Scientist: What surface does this nanobody cover on its target, the bacterial large ribosomal subunit protein uL10?

The target sequence: MKRAEKEKIVADLHQRLTQAKAVFITDFRGLNVGSLNRLRRDLGQGGDEYQVVKNTLFNRAAQETPMTSLKDLFVGPCGITLSYKDPVASAKVLADFSKDRETFVFKGGVLEGKPISGDSIRQLSKMPPREVLLGQVLSSLIAVPTGFVSTLAGIIQNFMGTLKAIEEQKAKA

The starting nanobody: QVQLVESGGGLVQAGGSLRLSCAASGSISNIFVRGWYRQAPGKQRELVAAINFFDSIVYADSVKGRFTLSRDNAKNTVYLQMNSLKPEDTAVYYCNVYMGRNYWGQGTQVTVSS

Here is the predicted structure of the unmutated complex.
Amino acid sequence: MKRAEKEKIVADLHQRLTQAKAVFITDFRGLNVGSLNRLRRDLGQGGDEYQVVKNTLFNRAAQETPMTSLKDLFVGPCGITLSYKDPVASAKVLADFSKDRETFVFKGGVLEGKPISGDSIRQLSKMPPREVLLGQVLSSLIAVPTGFVSTLAGIIQNFMGTLKAIEEQKAKA
Amino acid sequence: QVQLVESGGGLVQAGGSLRLSCAASGSISNIFVRGWYRQAPGKQRELVAAINFFDSIVYADSVKGRFTLSRDNAKNTVYLQMNSLKPEDTAVYYCNVYMGRNYWGQGTQVTVSS
Repeated sequence: MKRAEKEKIVADLHQRLTQAKAVFITDFRGLNVGSLNRLRRDLGQGGDEYQVVKNTLFNRAAQETPMTSLKDLFVGPCGITLSYKDPVASAKVLADFSKDRETFVFKGGVLEGKPISGDSIRQLSKMPPREVLLGQVLSSLIAVPTGFVSTLAGIIQNFMGTLKAIEEQKAKA
Repeated sequence: QVQLVESGGGLVQAGGSLRLSCAASGSISNIFVRGWYRQAPGKQRELVAAINFFDSIVYADSVKGRFTLSRDNAKNTVYLQMNSLKPEDTAVYYCNVYMGRNYWGQGTQVTVSS
């Protein structure tokens, strides 16, 4: 109702949008108060925030930020996740929360100034931790499919077969 | 549906330089991790360098200060500049990208002679 309160909400949200490393948009349809409070607590453990916001207020707050790319996603009841520190951890909290809540849908977001799809948010939640990426486990035990090894062997065999065929061709000449 | 094409490998003298490139094509979405692994004969594949979506880069200790990873997002290409090459850098170098699952290139041979 009050214009001054709306302007404060817009100003506060704009500041937080500029500080966030990622903003994720979700459809919050079907959330009861208990579930919403649990989501806020889970995100709060990582210093993140979850906010239900009217589309018009978000669009005003997003001006002059990369978050303007999200305006077309704000159709229906939307909530935003503001991730300040670790967007992978934030995405994991959201993905875990969504497991039992089919109506909690990822619509898209902005990650480090770049737009991402709802599917990409789910893929982000599965991204290897930095420690696993640095460690030998990722490269040696998990990431090499059997078909890759067979392909490498096939390349070597093809090269050697080509050389042998050339030698045989010369010998018969 | 994603193809990775490595290039830039070859034979080089110790102390020399090579620049590997890996271009991703096909159904490209957000690439969350990309990098280079290598495998010498009789050895396990090891991480050389990787960059994540946040431009955080990690290097194997054996290549720090000599190798530089960079990317060109417009071309979906990652580069590995390899300077001060040593014979122990001899290996097949494989490109890797992660987009919800891992994708691998076919590998490019790098051989460093004395």

Colleague: A largely hydrophobic patch with polar edges. On the target, helices supply Val88, Gln123, Leu124 and Leu133, strands supply Leu111 and Ile116, and a loop supplies Met127. Numbering runs sequentially along each chain, without an antibody scheme. Every structure and effect on binding here is a computed estimate, not a measurement.

Scientist: What does p.Ser56Arg do in the binder's CDR2?

Colleague: The mutant ranks worse and has no reliable pose. Ser56 makes no steady target contact, so no lost interaction explains this.

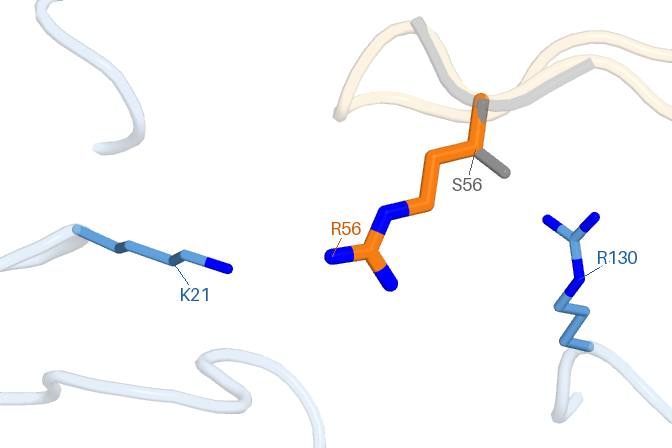
The p.Ser56Arg change on the parent's pose near target Lys21 and Arg130, with the old side chain gray, the new one orange and target residues blue. Each close-up shows one of several predicted models, with close polar atoms joined by dashes; a bond that most other predictions lack is treated as absent in the text.

Scientist: And p.Ser56Gly?

Colleague: Predicted binding is weaker, and the pose is again uncertain. Since both a larger and a smaller residue fare worse, serine may support the loop's own shape.

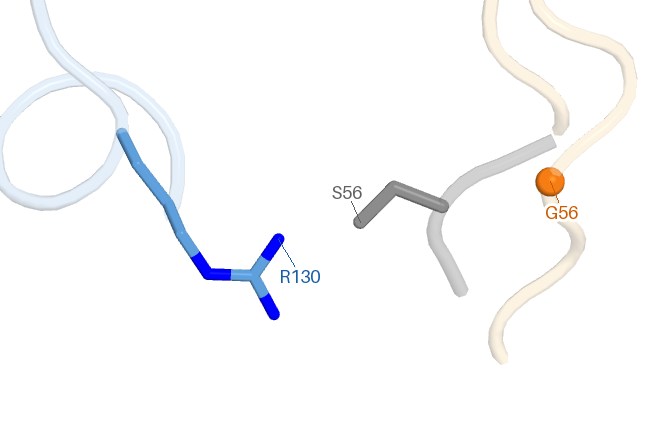
The p.Ser56Gly change with target Arg130.

Scientist: What about p.Tyr98Thr in CDR3?

Colleague: It is a poorer predicted binder, with no dependable placement. Tyr98 lies against target Lys126, Met127 and Pro128 and hydrogen-bonds to the Lys126 backbone. Threonine is probably too short to span that surface.

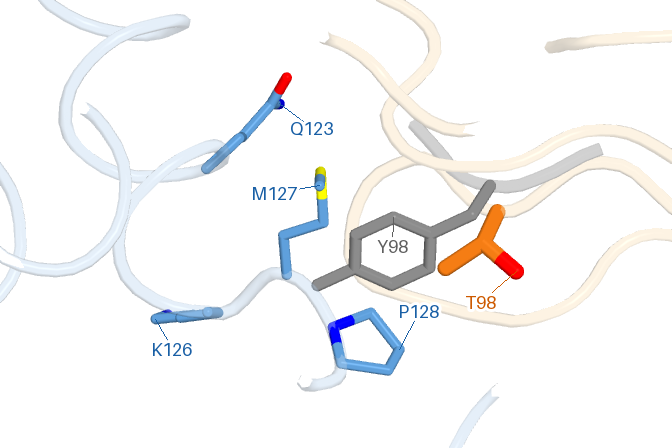
The p.Tyr98Thr change on the parent's pose, with target Gln123, Lys126, Met127 and Pro128.

Scientist: How does p.Phe32Ala in CDR1 fare?

Colleague: It is predicted to diminish binding, and no clear pose emerges. The Phe32 ring rests on target Ser120, Gln123, Leu124 and Met127, and a methyl group would leave much of that space empty.

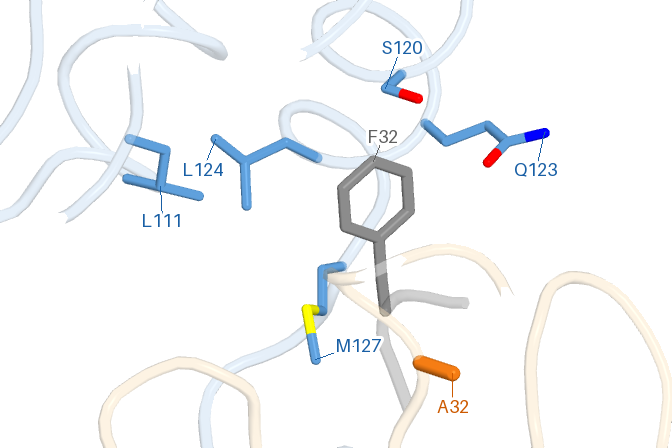
The p.Phe32Ala change with target Leu111, Ser120, Gln123, Leu124 and Met127.

Scientist: And p.Asn30Leu, in the same loop?

Colleague: That ranks worse, with an unresolved pose. Asn30 touches target Ile116 and hydrogen-bonds to Ser120. Leucine is similar in size but cannot make that side-chain bond, which may be the cost.

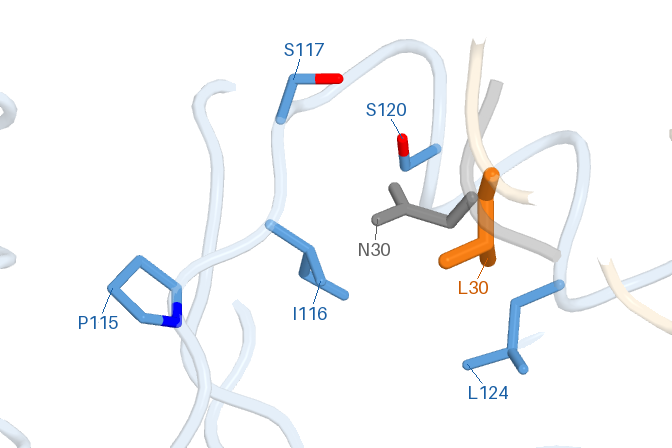
The p.Asn30Leu change with target Pro115, Ile116, Ser117, Ser120 and Leu124.

Scientist: What happens with p.Ile57Asp in CDR2?

Colleague: Predicted binding is about the same, so the parent sequence stays. Either residue only grazes target Arg130. As the pose shifts, binder Tyr98 trades its hydrogen bond to the Lys126 backbone for one to the Gln123 backbone. Binder Val33 and Leu47 lose contact with target Leu133 and Leu134, respectively.

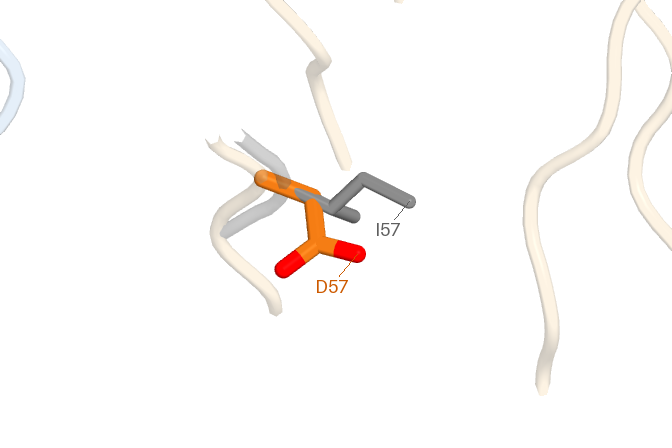
The p.Ile57Asp change with the old binder laid onto the new pose and no target residue near enough to draw.

Scientist: What about p.Phe53Leu, also in CDR2?

Colleague: The mutant is a poorer predicted binder and cannot be placed with confidence. Phe53 leans on target Leu111 and Lys114. Leucine keeps the hydrophobic character, so the flat ring's shape or reach probably matters.

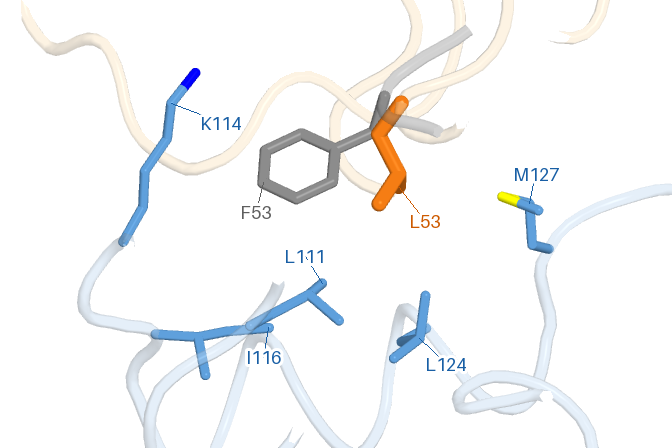
The p.Phe53Leu change with target Leu111, Lys114, Ile116, Leu124 and Met127.

Scientist: And p.Gly100Leu in CDR3?

Colleague: It ranks worse, without a trustworthy pose. Gly100 only brushes target Gln123. A side chain might crowd this spot or restrict a backbone turn that glycine allows.

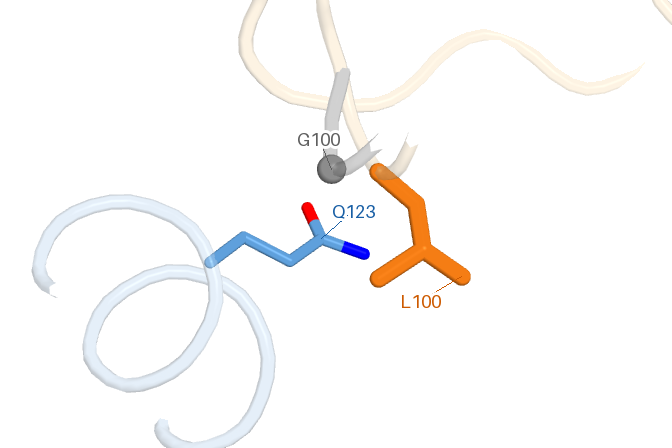
The p.Gly100Leu change on the parent's pose, with target Gln123.

Scientist: What does p.Phe53Tyr do?

Colleague: It is predicted to boost binding, and this mutant becomes the parent sequence. Tyr53 keeps the ring against target Leu111 but loses Lys114. The pose shifts, so that binder Phe54 reaches target Leu124 and binder Tyr98 gains a hydrogen bond to the Gln123 backbone. The new hydroxyl has no evident target partner here, so the benefit may come from that repositioning.

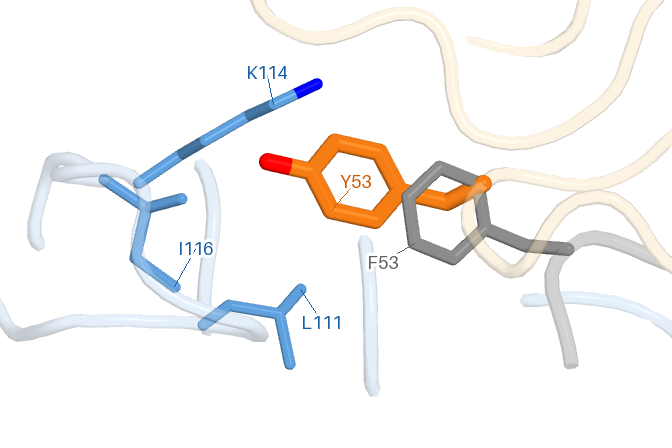
The p.Phe53Tyr change with target Leu111, Lys114 and Ile116.

Scientist: And next door, p.Phe54Met?

Colleague: Predicted binding is far weaker, and the pose becomes uncertain. Phe54 nestles among target Pro87, Val88, Leu111, Glu112, Leu124 and Met127. Slim, flexible methionine presumably fills this mostly nonpolar site less well than a rigid ring.

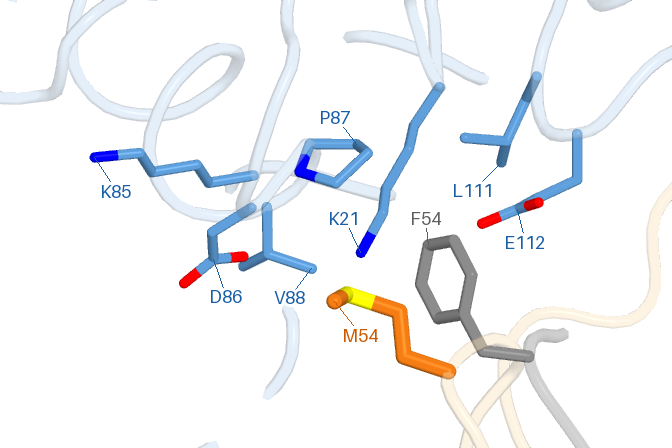
The p.Phe54Met change with target Lys21, Lys85, Asp86, Pro87, Val88, Leu111 and Glu112.

Scientist: How about p.Tyr98Trp?

Colleague: It is a far better predicted binder and becomes the parent sequence, keeping Tyr53. Trp98 gives up tyrosine's hydrogen bonds to the target backbone, but covers Gln123 as well as Lys126, Met127 and Pro128. The shifted pose adds hydrogen bonds elsewhere: binder Asn30 to the target's Pro115 backbone, binder Tyr53 to the Leu111 backbone, and the binder's Met99 backbone to Gln123. Taken with the threonine result, this suggests that broad aromatic coverage matters more here than a hydroxyl.

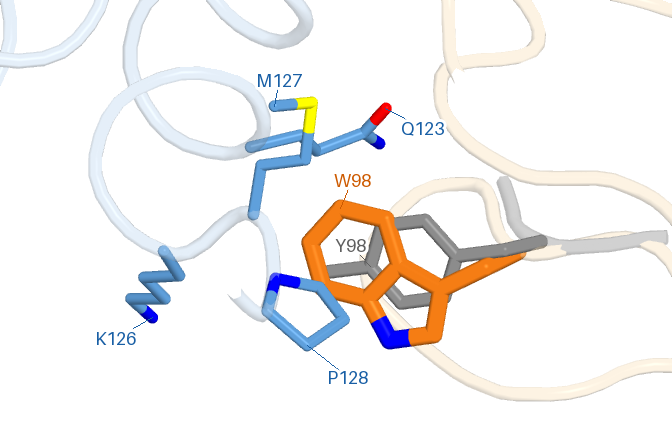
The p.Tyr98Trp change with target Gln123, Lys126, Met127 and Pro128.

Scientist: What comes of p.Ser29Lys in CDR1?

Colleague: The ranking is essentially unchanged, and serine stays. Ser29 skims target Ser120 and Gln123, while lysine makes no steady contact in a shifted pose. This edge position seems to contribute little.

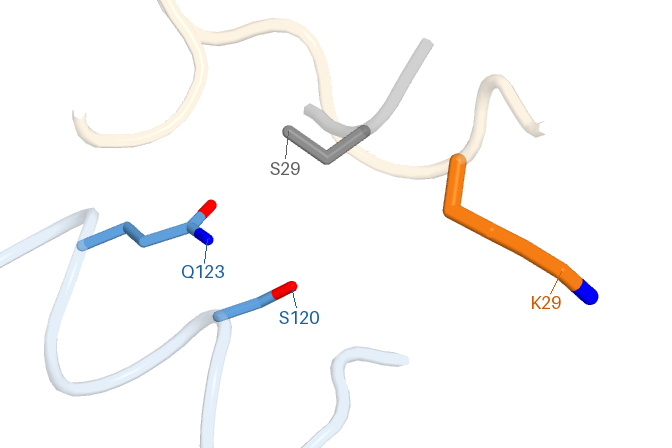
The p.Ser29Lys change with target Ser120 and Gln123.

Scientist: And p.Phe32Arg?

Colleague: It ranks far worse, with no reliable pose. In this parent sequence, Phe32 touches target Ile116 along with Ser120, Gln123, Leu124 and Met127. Arginine would bring a charge among largely nonpolar neighbours, which is probably costly.

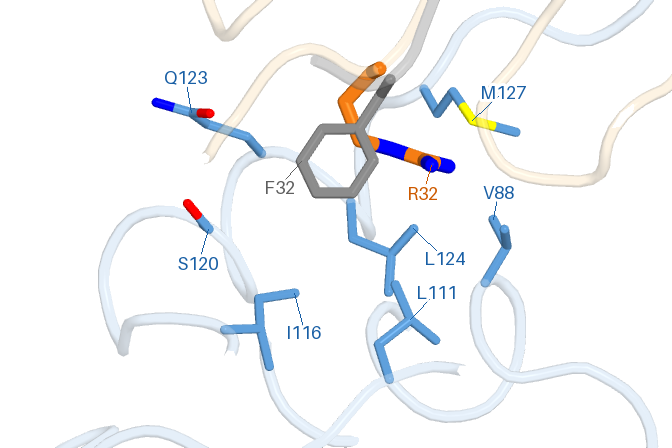
The p.Phe32Arg change on the parent's pose, with target Val88, Leu111, Ile116, Ser120, Gln123, Leu124 and Met127.

Scientist: What does p.Gly100Leu do in the current parent sequence?

Colleague: Predicted binding is much weaker, and the placement is again doubtful. Gly100 still only skims target Gln123, but it adjoins Trp98 and Met99, whose contacts could depend on the loop's shape.

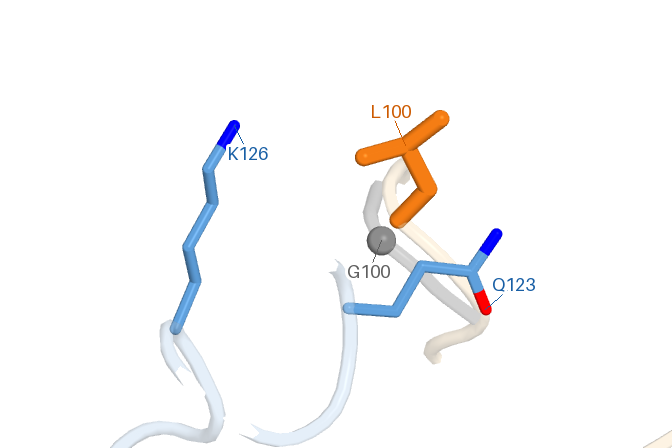
The p.Gly100Leu change on the parent's pose, with target Gln123 and Lys126.

Scientist: And p.Gly100Arg?

Colleague: That is a far poorer predicted binder. Arg100 forms a salt bridge with target Asp119 and lies against Gln123, but the pose moves. The Asn30 bond to target Pro115 and the Met99 bond to Gln123 disappear, as does binder Val58's contact with Leu133. As with leucine, a bulky side chain seems to disturb the fit, and the salt bridge does not compensate.

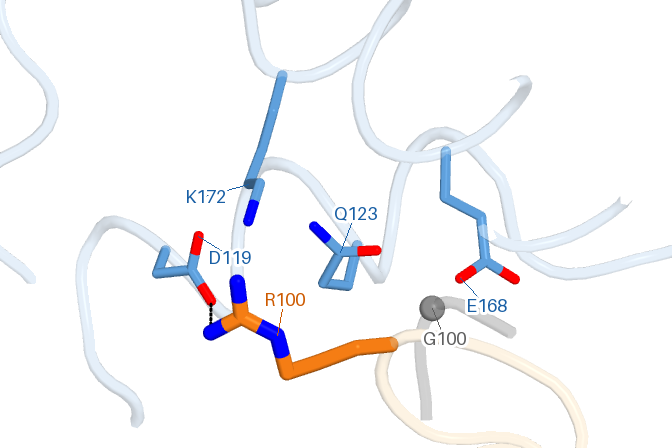
The p.Gly100Arg change with the old binder laid onto the new pose, showing target Asp119, Gln123, Glu168 and Lys172.

Scientist: What about p.Ile57Arg?

Colleague: It ranks about level, so isoleucine stays. Ile57 has no steady target contact in this parent sequence. With arginine the pose shifts and this position's backbone hydrogen-bonds to target Arg130, while binder Val58 loses Leu133. Both charges are tolerated here, probably because the side chain is peripheral.

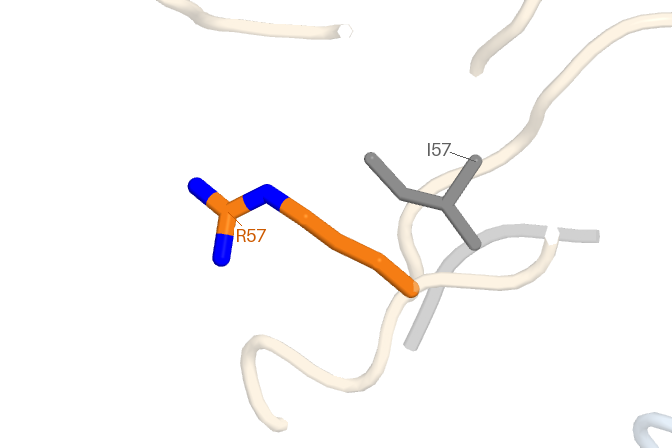
The p.Ile57Arg change, with no target residue near enough to draw.

Scientist: And p.Phe32Leu?

Colleague: It is predicted to diminish binding sharply, leaving no convincing pose. Leucine is nonpolar but probably cannot match the ring's spread from target Ile116 to Met127. Alanine, arginine and leucine all fall short, which points to a need for aromatic shape.

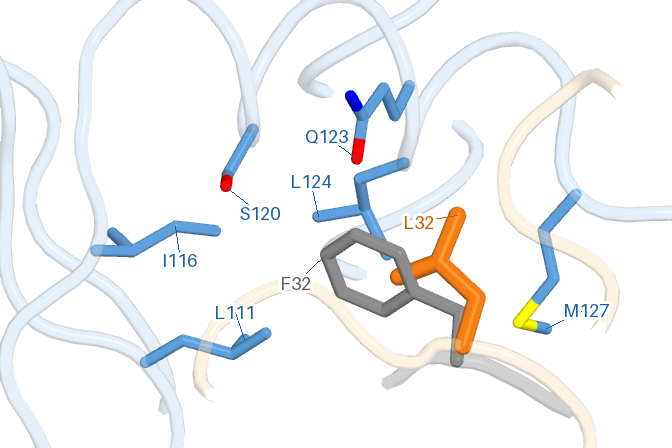
The p.Phe32Leu change on the parent's pose, with target Leu111, Ile116, Ser120, Gln123, Leu124 and Met127.

Scientist: Which design is best overall?

Colleague: The one carrying p.Phe53Tyr/p.Tyr98Trp. It ranks far better than the start, with a confidently predicted interface.

Its sequence: QVQLVESGGGLVQAGGSLRLSCAASGSISNIFVRGWYRQAPGKQRELVAAINYFDSIVYADSVKGRFTLSRDNAKNTVYLQMNSLKPEDTAVYYCNVWMGRNYWGQGTQVTVSS

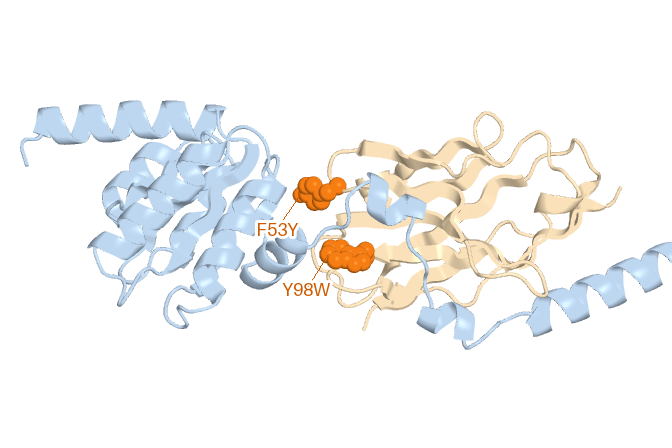
The final complex, with the target pale blue, the binder pale orange and the side chains changed by p.Phe53Tyr/p.Tyr98Trp as orange spheres.

Scientist: So what does this target want from a binder?

Colleague: The predictions favor aromatic rings around target Met127 and Leu111. On the binder, that means phenylalanine at 32 and 54, tryptophan at 98, and tyrosine at 53, where it can hydrogen-bond to the target backbone. They also favor polar Asn30 beside target Ser120, serine at 56 and glycine at 100. Binder Val33, Leu47 and Val58 add nonpolar contacts around target Leu133 and Leu134, though these positions are untested, while 29 and 57 tolerate the charges tried. Avoid replacing the rings with nonaromatic side chains, even hydrophobic ones, and avoid bulk at 100, even when it offers a salt bridge.